The target is the DUF6883 domain-containing protein from Leptonema, and the binder is an antibody Fv made of a VH and a VL chain. Residues are numbered sequentially along each chain as shown.

Target: MNSPAKLPYGDRARIDDSKITDYLLSLSHPVGSGKARFFLALGYDTESLKASLLSLAIAGEVVHHEVSPYGEKYVVDGTIVSPRSKEAYIRTVWIIDRGEKWPRLVTAHPQEAK
Starting binder: VH: QVQLQESGPGLVKPSETLSLTCTVSGGSISYDYYHWGWIRQPPGKGLEWIGSIFHTGRAYYNPSLKSRVTISVDTSKNQFSLKMNSMTAADTAVYYCARESWLESALNEYTQYLAFDYWGQGTLVTVSS VL: QSALTQPPSVSGAPGQRVAISCTGSSANIGGGHAVHWYQQLPRTAPKLLIYGNSDRASGVPDRFSGSQSGTSASLVITGLQPEDEADYFCQSWDRSGGHNVFGTGTKVTVL

Folding the sequences together gives this model.
Amino acid sequence: MNSPAKLPYGDRARIDDSKITDYLLSLSHPVGSGKARFFLALGYDTESLKASLLSLAIAGEVVHHEVSPYGEKYVVDGTIVSPRSKEAYIRTVWIIDRGEKWPRLVTAHPQEAK
Amino acid sequence: QVQLQESGPGLVKPSETLSLTCTVSGGSISYDYYHWGWIRQPPGKGLEWIGSIFHTGRAYYNPSLKSRVTISVDTSKNQFSLKMNSMTAADTAVYYCARESWLESALNEYTQYLAFDYWGQGTLVTVSS
Amino acid sequence: QSALTQPPSVSGAPGQRVAISCTGSSANIGGGHAVHWYQQLPRTAPKLLIYGNSDRASGVPDRFSGSQSGTSASLVITGLQPEDEADYFCQSWDRSGGHNVFGTGTKVTVL
């Protein structure tokens, strides 16, 4: 399987605001609360986190690509600089749904750089 | 906690169209990390996936049923629906709606899996001649 | 086309170990598509038990375990309990048709 070096159409990537408010910055979400603690500790709010993850969709490296039941899944890693000027290495997961062209965010979390 | 509830007629005449609705409560149908599925089970038999839908209206169908199935979503009502044309006795089954979720692996932090993590209680649909 | 193949039934006494096989093809399990397992108690809806071959769903006791090798998967129940008497279904994705595929189902009987 040929994996691209960059997320296809990364400059057209989409993040629903509810992915940020109700998952990635939600301390009450059963799956996302640990991620919320991490991003909030870096000083993120909805707009700043969305901006950092969209920038990562463009600049980050594809480290894994696979076909999933409903589309093409891409794991994209890279460094972000938080509102408090701290660097963090972040793993993001994107999907291009079957029949669509633009990636959408599935999840994001801290990752140790290799 | 999310709950799913099927509604619709329990009896359908041969050649007519089945119409079922699944109402989602305790959570939003519009979150982009879920898909919403229909699965059926003939009495005493196994499970068959009919199809799934994403909140934008993008639907995915079992190829064996695709020609006569339409799944739709109404985000304003927090509902999704199934229409199945040309019903026959072979379509008699319990019809379930279910949520398909990206579930994170505790064993592999790189990996998420799509699985049906919440199911409705099911509704029996009988096709009588 | 077809369902994933499971034995129709298995049985064991309380405390014993039972295993349920799930056999697919290169288009599904053998193509690297994960296997999920569902428990269906009598007259109830299926409930997610194992996902991603081996991850337990929330609240599932550790006596349930899953594995995958080649074109097959296995669900193992150790320390069998009376409440484990149910039907068990495996499920994967089949790339040849682009669809979810369920197993034929296995009834576990506790003797």

Every structure here, and every verdict on binding, is inferred by computation; nothing has been measured.

Would changing VH H35L and VL W93Y together improve the binder's affinity for the target? No, affinity is predicted to drop by a large margin, so the starting design stays the best design so far. VH H35, in CDR-H1, packs against target Y70, and VL W93, in CDR-L3, packs against target P69. The mutant has no reliably predicted placement, so its new contacts can't be read. Leucine has no ring to lay against Y70, which may be part of the trouble, but the two changes can't be separated.

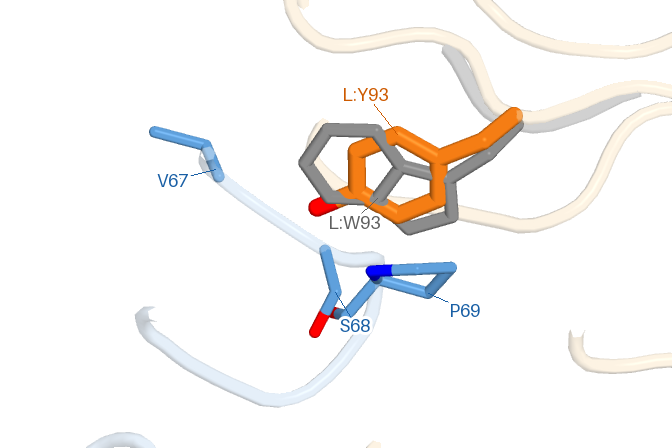
VL W93Y laid onto the earlier design's pose, with the old side chain in gray, the new one in orange and target residues V67, S68 and P69 in blue. Dashes in these pictures mark polar contacts in a single prediction; the description keeps to bonds found in a majority of the models.

True or false: VH F54V plus VH Y60K strengthens binding to the target. False; binding is predicted to get much weaker, and the best design so far is unchanged. Both residues sit in CDR-H2, where F54 packs on target R104 and Y60 on target Y70. The model can't settle on a position for this mutant either. Lysine brings a charge but no aromatic ring to Y70, a plausible handicap, though F54V may matter as much.

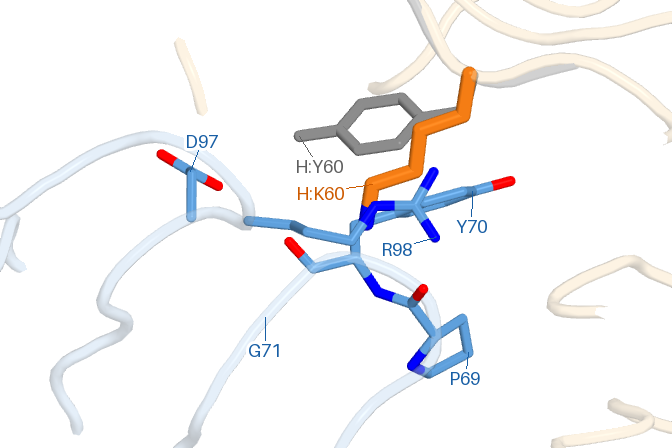
VH Y60K laid onto the earlier design's pose, with target residues P69, Y70, G71, D97 and R98.

True or false: the mutant carrying VH Y31F, VH F54M, VL G98S and VL N100D binds the target less tightly than the best design so far. True, it is predicted to bind far less tightly, and it is set aside. In CDR-H1, Y31 packs on target S18 and D22; in CDR-H2, F54 packs on target R104. In CDR-L3, N100 hydrogen-bonds to target Y70, while G98 has no steady contact. With four changes and no trustworthy pose, the contacts can't say which one does the harm.

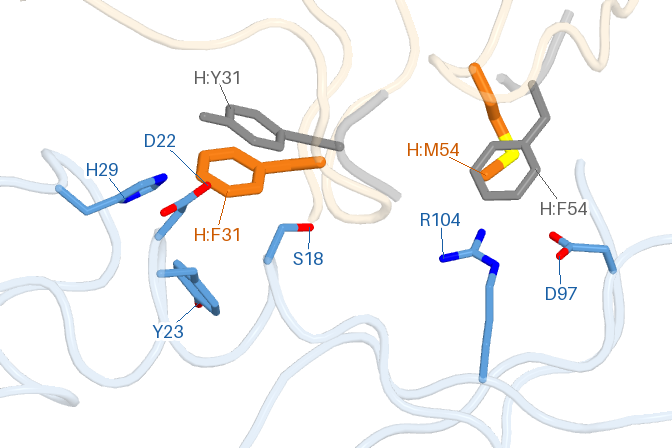
VH Y31F and VH F54M, with target residues S18, D22, Y23, H29, D97 and R104.

If VH H35Y, VH W102F, VL H33F and VL N100L were the only differences from the best design so far, would binding remain the same? No, it is predicted to decrease sharply, so none of the four is kept. H35 (CDR-H1) packs on target Y70, and N100 (CDR-L3) hydrogen-bonds to it. W102, in CDR-H3, packs on target K73, I95 and V106, while H33, in CDR-L1, has no steady contact. The new pose is too uncertain to compare. Phenylalanine is smaller than tryptophan and may fill the W102 site less well, but that is only one candidate among four.

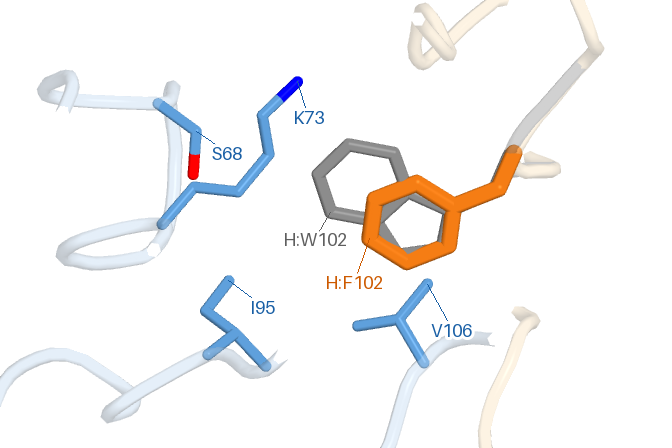
VH W102F laid onto the earlier design's pose, with target residues S68, K73, I95 and V106.

Is the mutant with VL N100L alone a poorer binder of the target than the best design so far? No, it is predicted to be a better one, and it becomes the best design so far. In CDR-L3, N100 gives up its hydrogen bond to target Y70, and L100 packs on target P69 instead. Nearby, VH S52 now packs on target Y70, VL W93 on S68 and VL R95 on V67. A likely reason is that a greasy leucine suits a proline neighbour better than a polar asparagine does. As the only change, N100L earns the credit here.

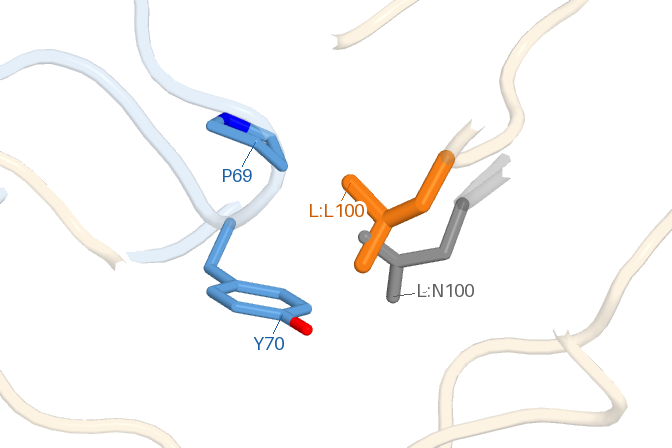
VL N100L, with target residues P69 and Y70.

What do VH R58K and VL R95D together do to complex formation with the target? Complex formation is predicted to be disfavoured, so the best design so far keeps both arginines. In CDR-H2, R58 forms salt bridges with target D97 and E100; K58 keeps only the one with E100. In CDR-L3, R95 packs on target V67, whereas D95 finds no steady contact. VH Y60 also loses its packing on target R98, and VL W93 its packing on V67 and S68. Losing a charge pair with D97 probably hurts, but this pair of changes doesn't prove it.

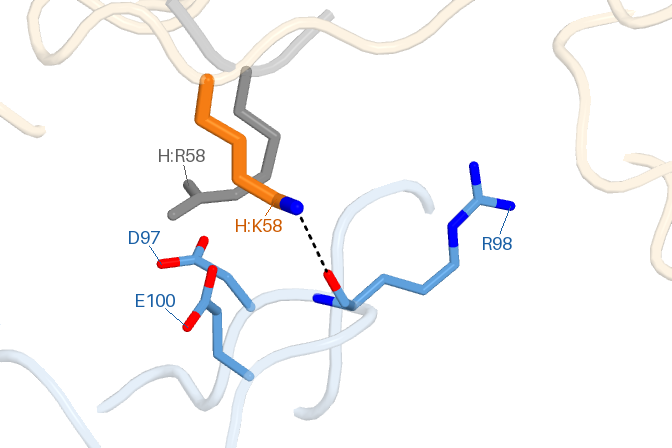
VH R58K, with target residues D97, R98 and E100.

Do VH H35Y, VH F54E, VL H33F and VL R95D together improve the binder's affinity for the target? Yes, affinity is predicted to improve by a large margin, and all four join the best design so far. In CDR-H1, Y35 keeps the packing on target Y70 and adds a hydrogen bond to target R104. In CDR-H2, E54 replaces F54's packing on R104 with a salt bridge. In CDR-L1, F33 now packs on target V67 and S68, and in CDR-L3, D95 trades contact with V67 for a salt bridge and a backbone hydrogen bond to target R98. The binder also shifts: VH Y31 leaves D22 for S28 and P30, while VH D32 loses a backbone hydrogen bond to R104 and VH S52 its packing on Y70. Placing acids beside two target arginines is a sensible explanation, though the credit belongs to the group.

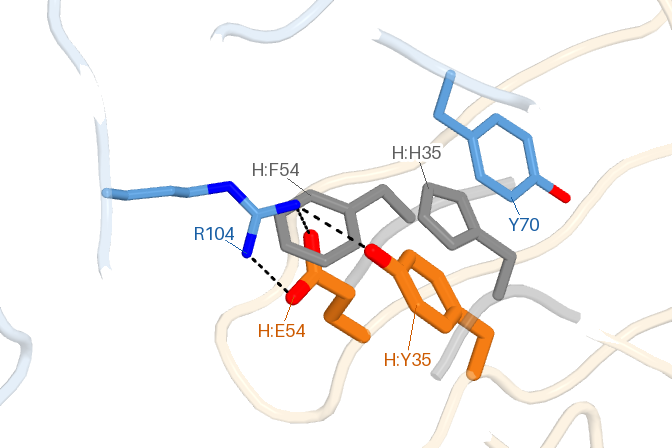
VH H35Y and VH F54E, with target residues Y70 and R104.

True or false: VH D32E plus VH Y110K strengthens binding to the target. False; binding is predicted to get much weaker, and neither change is kept. D32, in CDR-H1, has a salt bridge with target K19, a hydrogen bond to S18, and backbone hydrogen bonds with D22 and H29. Y110, in CDR-H3, packs on target V63, H64, V75 and R91. The mutant's pose is not dependable. Lysine can't replace the tyrosine's aromatic surface, which may contribute, but D32E could be just as costly.

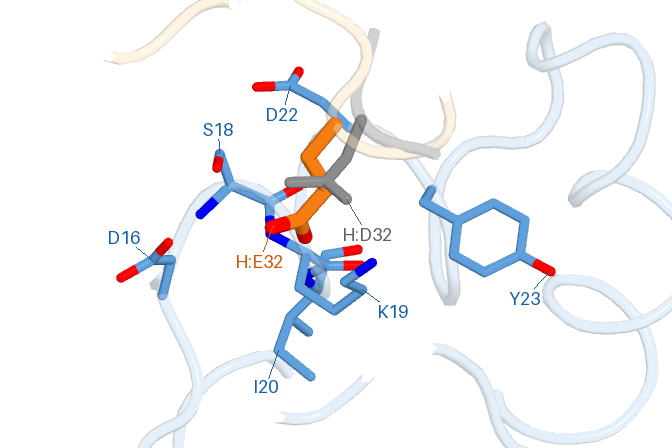
VH D32E laid onto the earlier design's pose, with target residues D16, S18, K19, I20, D22 and Y23.

True or false: the mutant with VH R58K alone binds the target less tightly than the best design so far. True, it is predicted to bind less tightly, so R58 stays. In CDR-H2, R58 has salt bridges with target D97 and E100, even though it lies close to the like-charged R104. K58 holds only D97. Three neighbours also lose contacts: VH S52 its hydrogen bond to Y70, VH E54 its salt bridge with R104, and VH Y60 its hydrogen bond to R104. Lysine has the right charge, but arginine's larger charged group is probably better at serving two acids at once. Here the loss does belong to R58K.

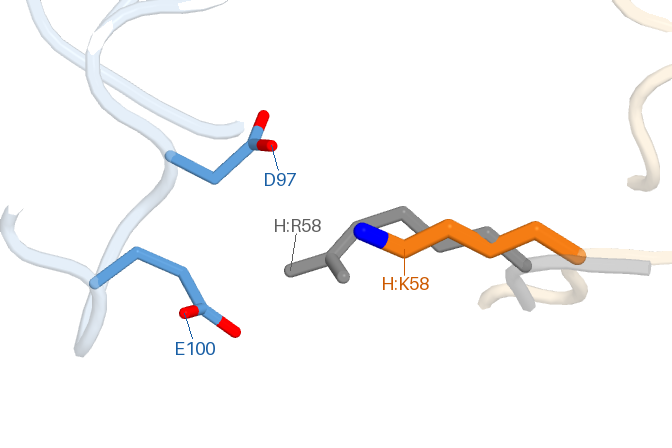
VH R58K, with target residues D97 and E100.

If VH E54D and VH E100I were the only differences from the best design so far, would binding remain the same? No, it is predicted to decrease greatly, and both glutamates remain. In CDR-H2, E54 has a salt bridge with target R104; the shorter D54 loses it and lies near the like-charged D97. In CDR-H3, E100 both packs on target Y70 and hydrogen-bonds to it, and I100 only packs. VH W49 loses its packing on Y70, VH Y60 its hydrogen bond to R104, and VH Q112 one to K73. Lost polar and charged contacts fit the result, without showing which change costs more.

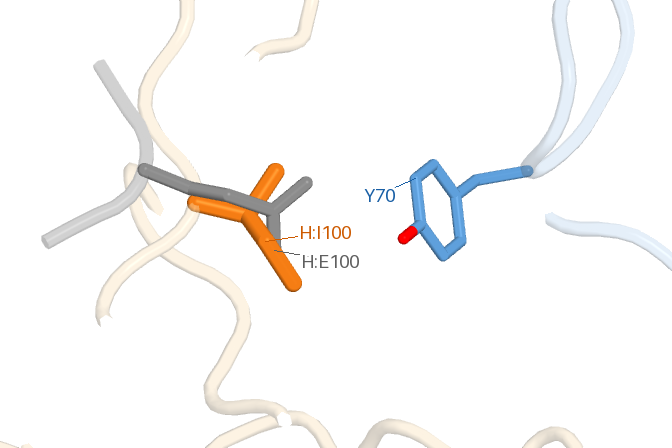
VH E100I, with target residue Y70.

Is the mutant with VH D32E, VH Y33I, VH E100W and VH Q112E a poorer binder of the target than the best design so far? Yes, a much poorer binder by prediction, and it is dropped. In CDR-H1, D32 pairs with target K19, and Y33 packs on Y23, V31, V106 and T107. In CDR-H3, E100 contacts target Y70, while Q112 hydrogen-bonds to K73 and packs on V93. No convincing pose emerges for the mutant. Isoleucine is greasy but not aromatic, so it may replace Y33 poorly; the other three changes remain equally open to suspicion.

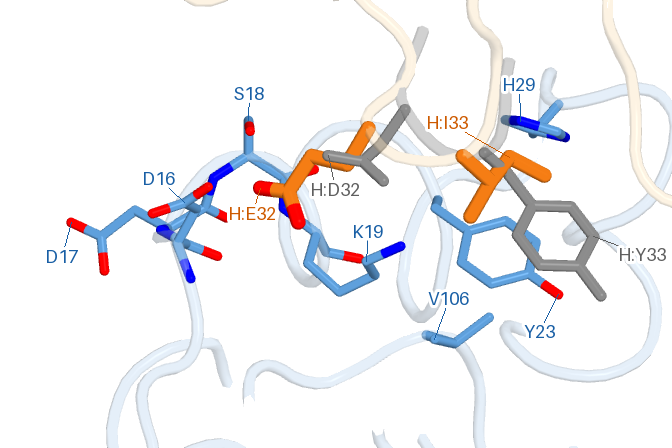
VH Y33I and VH D32E laid onto the earlier design's pose, with target residues D16, D17, S18, K19, Y23, H29 and V106.

What do VH Y33D, VH Y110E, VL W93E and VL G98T together do to complex formation with the target? Complex formation is predicted to be strongly disfavoured, and the best design so far stands. D33 (CDR-H1) keeps only slight contact with target K19 and Y23, and E110 (CDR-H3) only slight contact with V63, H64, V75 and R91. In CDR-L3, E93 still packs on S68 and P69 but lies near the like-charged E66, while T98 makes marginal contact with P69 and R98. The binder shifts, and VH Y31 loses S28 and P30. Swapping three aromatic side chains for acids probably strips away packing, though no single swap can be blamed.

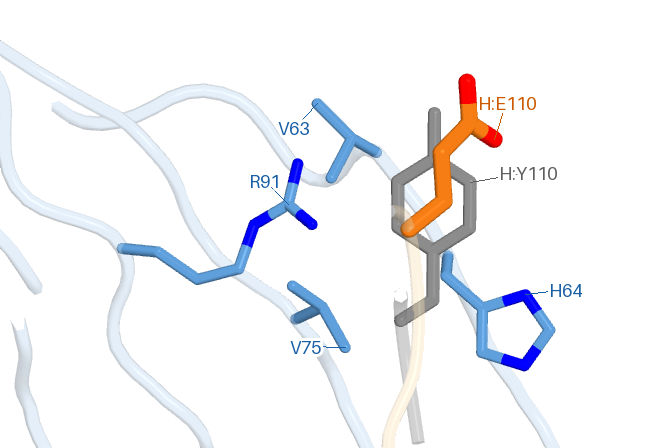
VH Y110E, with target residues V63, H64, V75 and R91.

Does VH E109P alone improve the binder's affinity for the target? No, affinity is predicted to drop, so E109 stays. In CDR-H3, E109 forms salt bridges with target R91 and K114. P109 has only a backbone hydrogen bond to R91, and VH Y60 loses its hydrogen bond to R104. Proline carries no charge to offer two basic residues, which probably explains the loss.

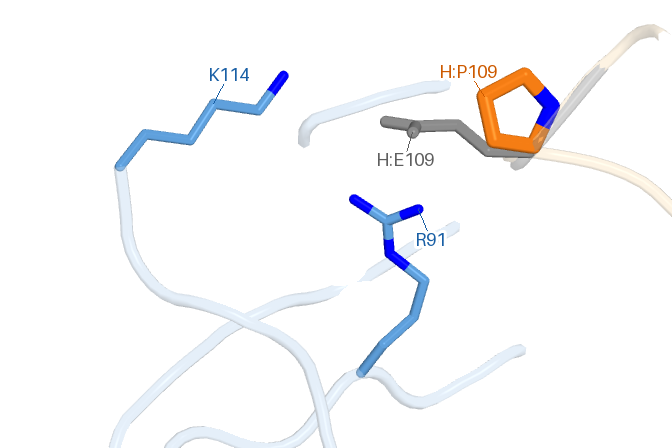
VH E109P, with target residues R91 and K114.

True or false: VH A106S plus VH L107S strengthens binding to the target. True, binding is predicted to improve, and both serines enter the best design so far. Neither position, both in CDR-H3, has a steady target contact before or after. The one gain is nearby, where VH T111 now packs on target E66. That hardly accounts for the improvement, so the reason stays open, as does each serine's share.

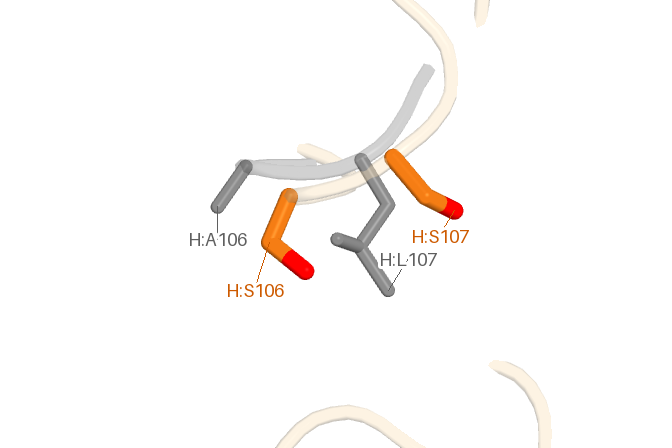
VH A106S and VH L107S, with no target residue close enough to be drawn.

True or false: the mutant with VH Y33Q, VH S52D, VL G32P and VL G98F binds the target less tightly than the best design so far. True, it is predicted to bind far less tightly, and none of the four is kept. In CDR-H1, Q33 gains a hydrogen bond to target K19 and still packs on Y23, but loses V31, V106 and T107. D52 (CDR-H2) keeps its hydrogen bond to Y70, P32 (CDR-L1) packs on V67, and F98 (CDR-L3) packs on R98. Elsewhere, VH Y31 loses a hydrogen bond to S28, and VH D32 its contacts with S18. Glutamine's lack of an aromatic ring may weaken the packing, but the changes come as a set.

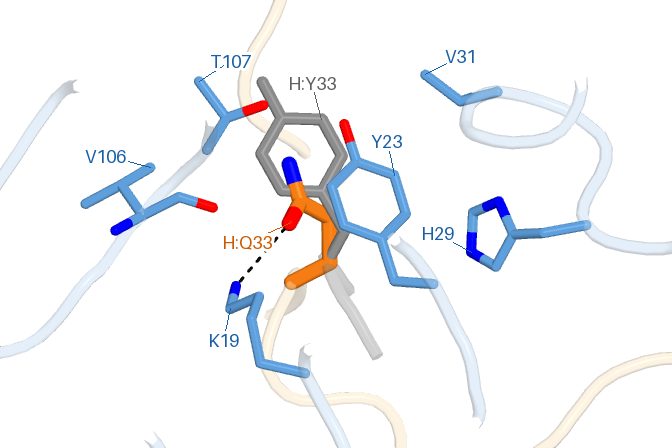
VH Y33Q, with target residues K19, Y23, H29, V31, V106 and T107.

The overall best design therefore carries VH H35Y, F54E, A106S and L107S with VL H33F, R95D and N100L, and is predicted to bind far more tightly than the start.

Final binder: VH: QVQLQESGPGLVKPSETLSLTCTVSGGSISYDYYYWGWIRQPPGKGLEWIGSIEHTGRAYYNPSLKSRVTISVDTSKNQFSLKMNSMTAADTAVYYCARESWLESSSNEYTQYLAFDYWGQGTLVTVSS VL: QSALTQPPSVSGAPGQRVAISCTGSSANIGGGFAVHWYQQLPRTAPKLLIYGNSDRASGVPDRFSGSQSGTSASLVITGLQPEDEADYFCQSWDDSGGHLVFGTGTKVTVL

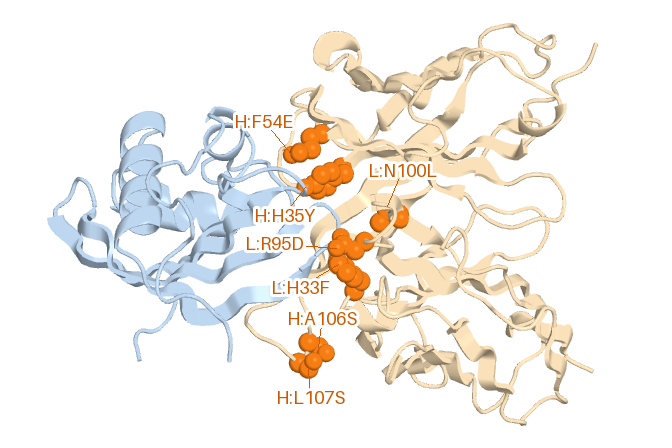
The whole final complex, with the target in pale blue, the binder in pale orange and the side chains that differ from the start as orange spheres.

So what do the predictions favor against this target? Its arginines and lysines call for well-placed acids: VH D32 for K19, VH E54 for R104, VH E109 for R91 and VL D95 for R98. Of these, only E109 is tested by a change made alone. Near target D97 and E100, keep arginine at VH 58; lysine there is predicted to be worse, even as the only change.

Around target Y70 and P69, the favored design has aromatic side chains at VH 35, VH 60 and VL 93, VH E100 for a hydrogen bond, and a greasy leucine at VL 100, the last supported on its own. VH Y33, W102 and Y110 cover the greasier patches, and every replacement tried at these three comes in a mutant predicted to be far weaker, always alongside other changes.

Be wary, then, of trimming those aromatics, of shortening E54 or lengthening D32, and of putting an acid near target E66 or D97. Hold these warnings more loosely, because they rest on changes made in groups.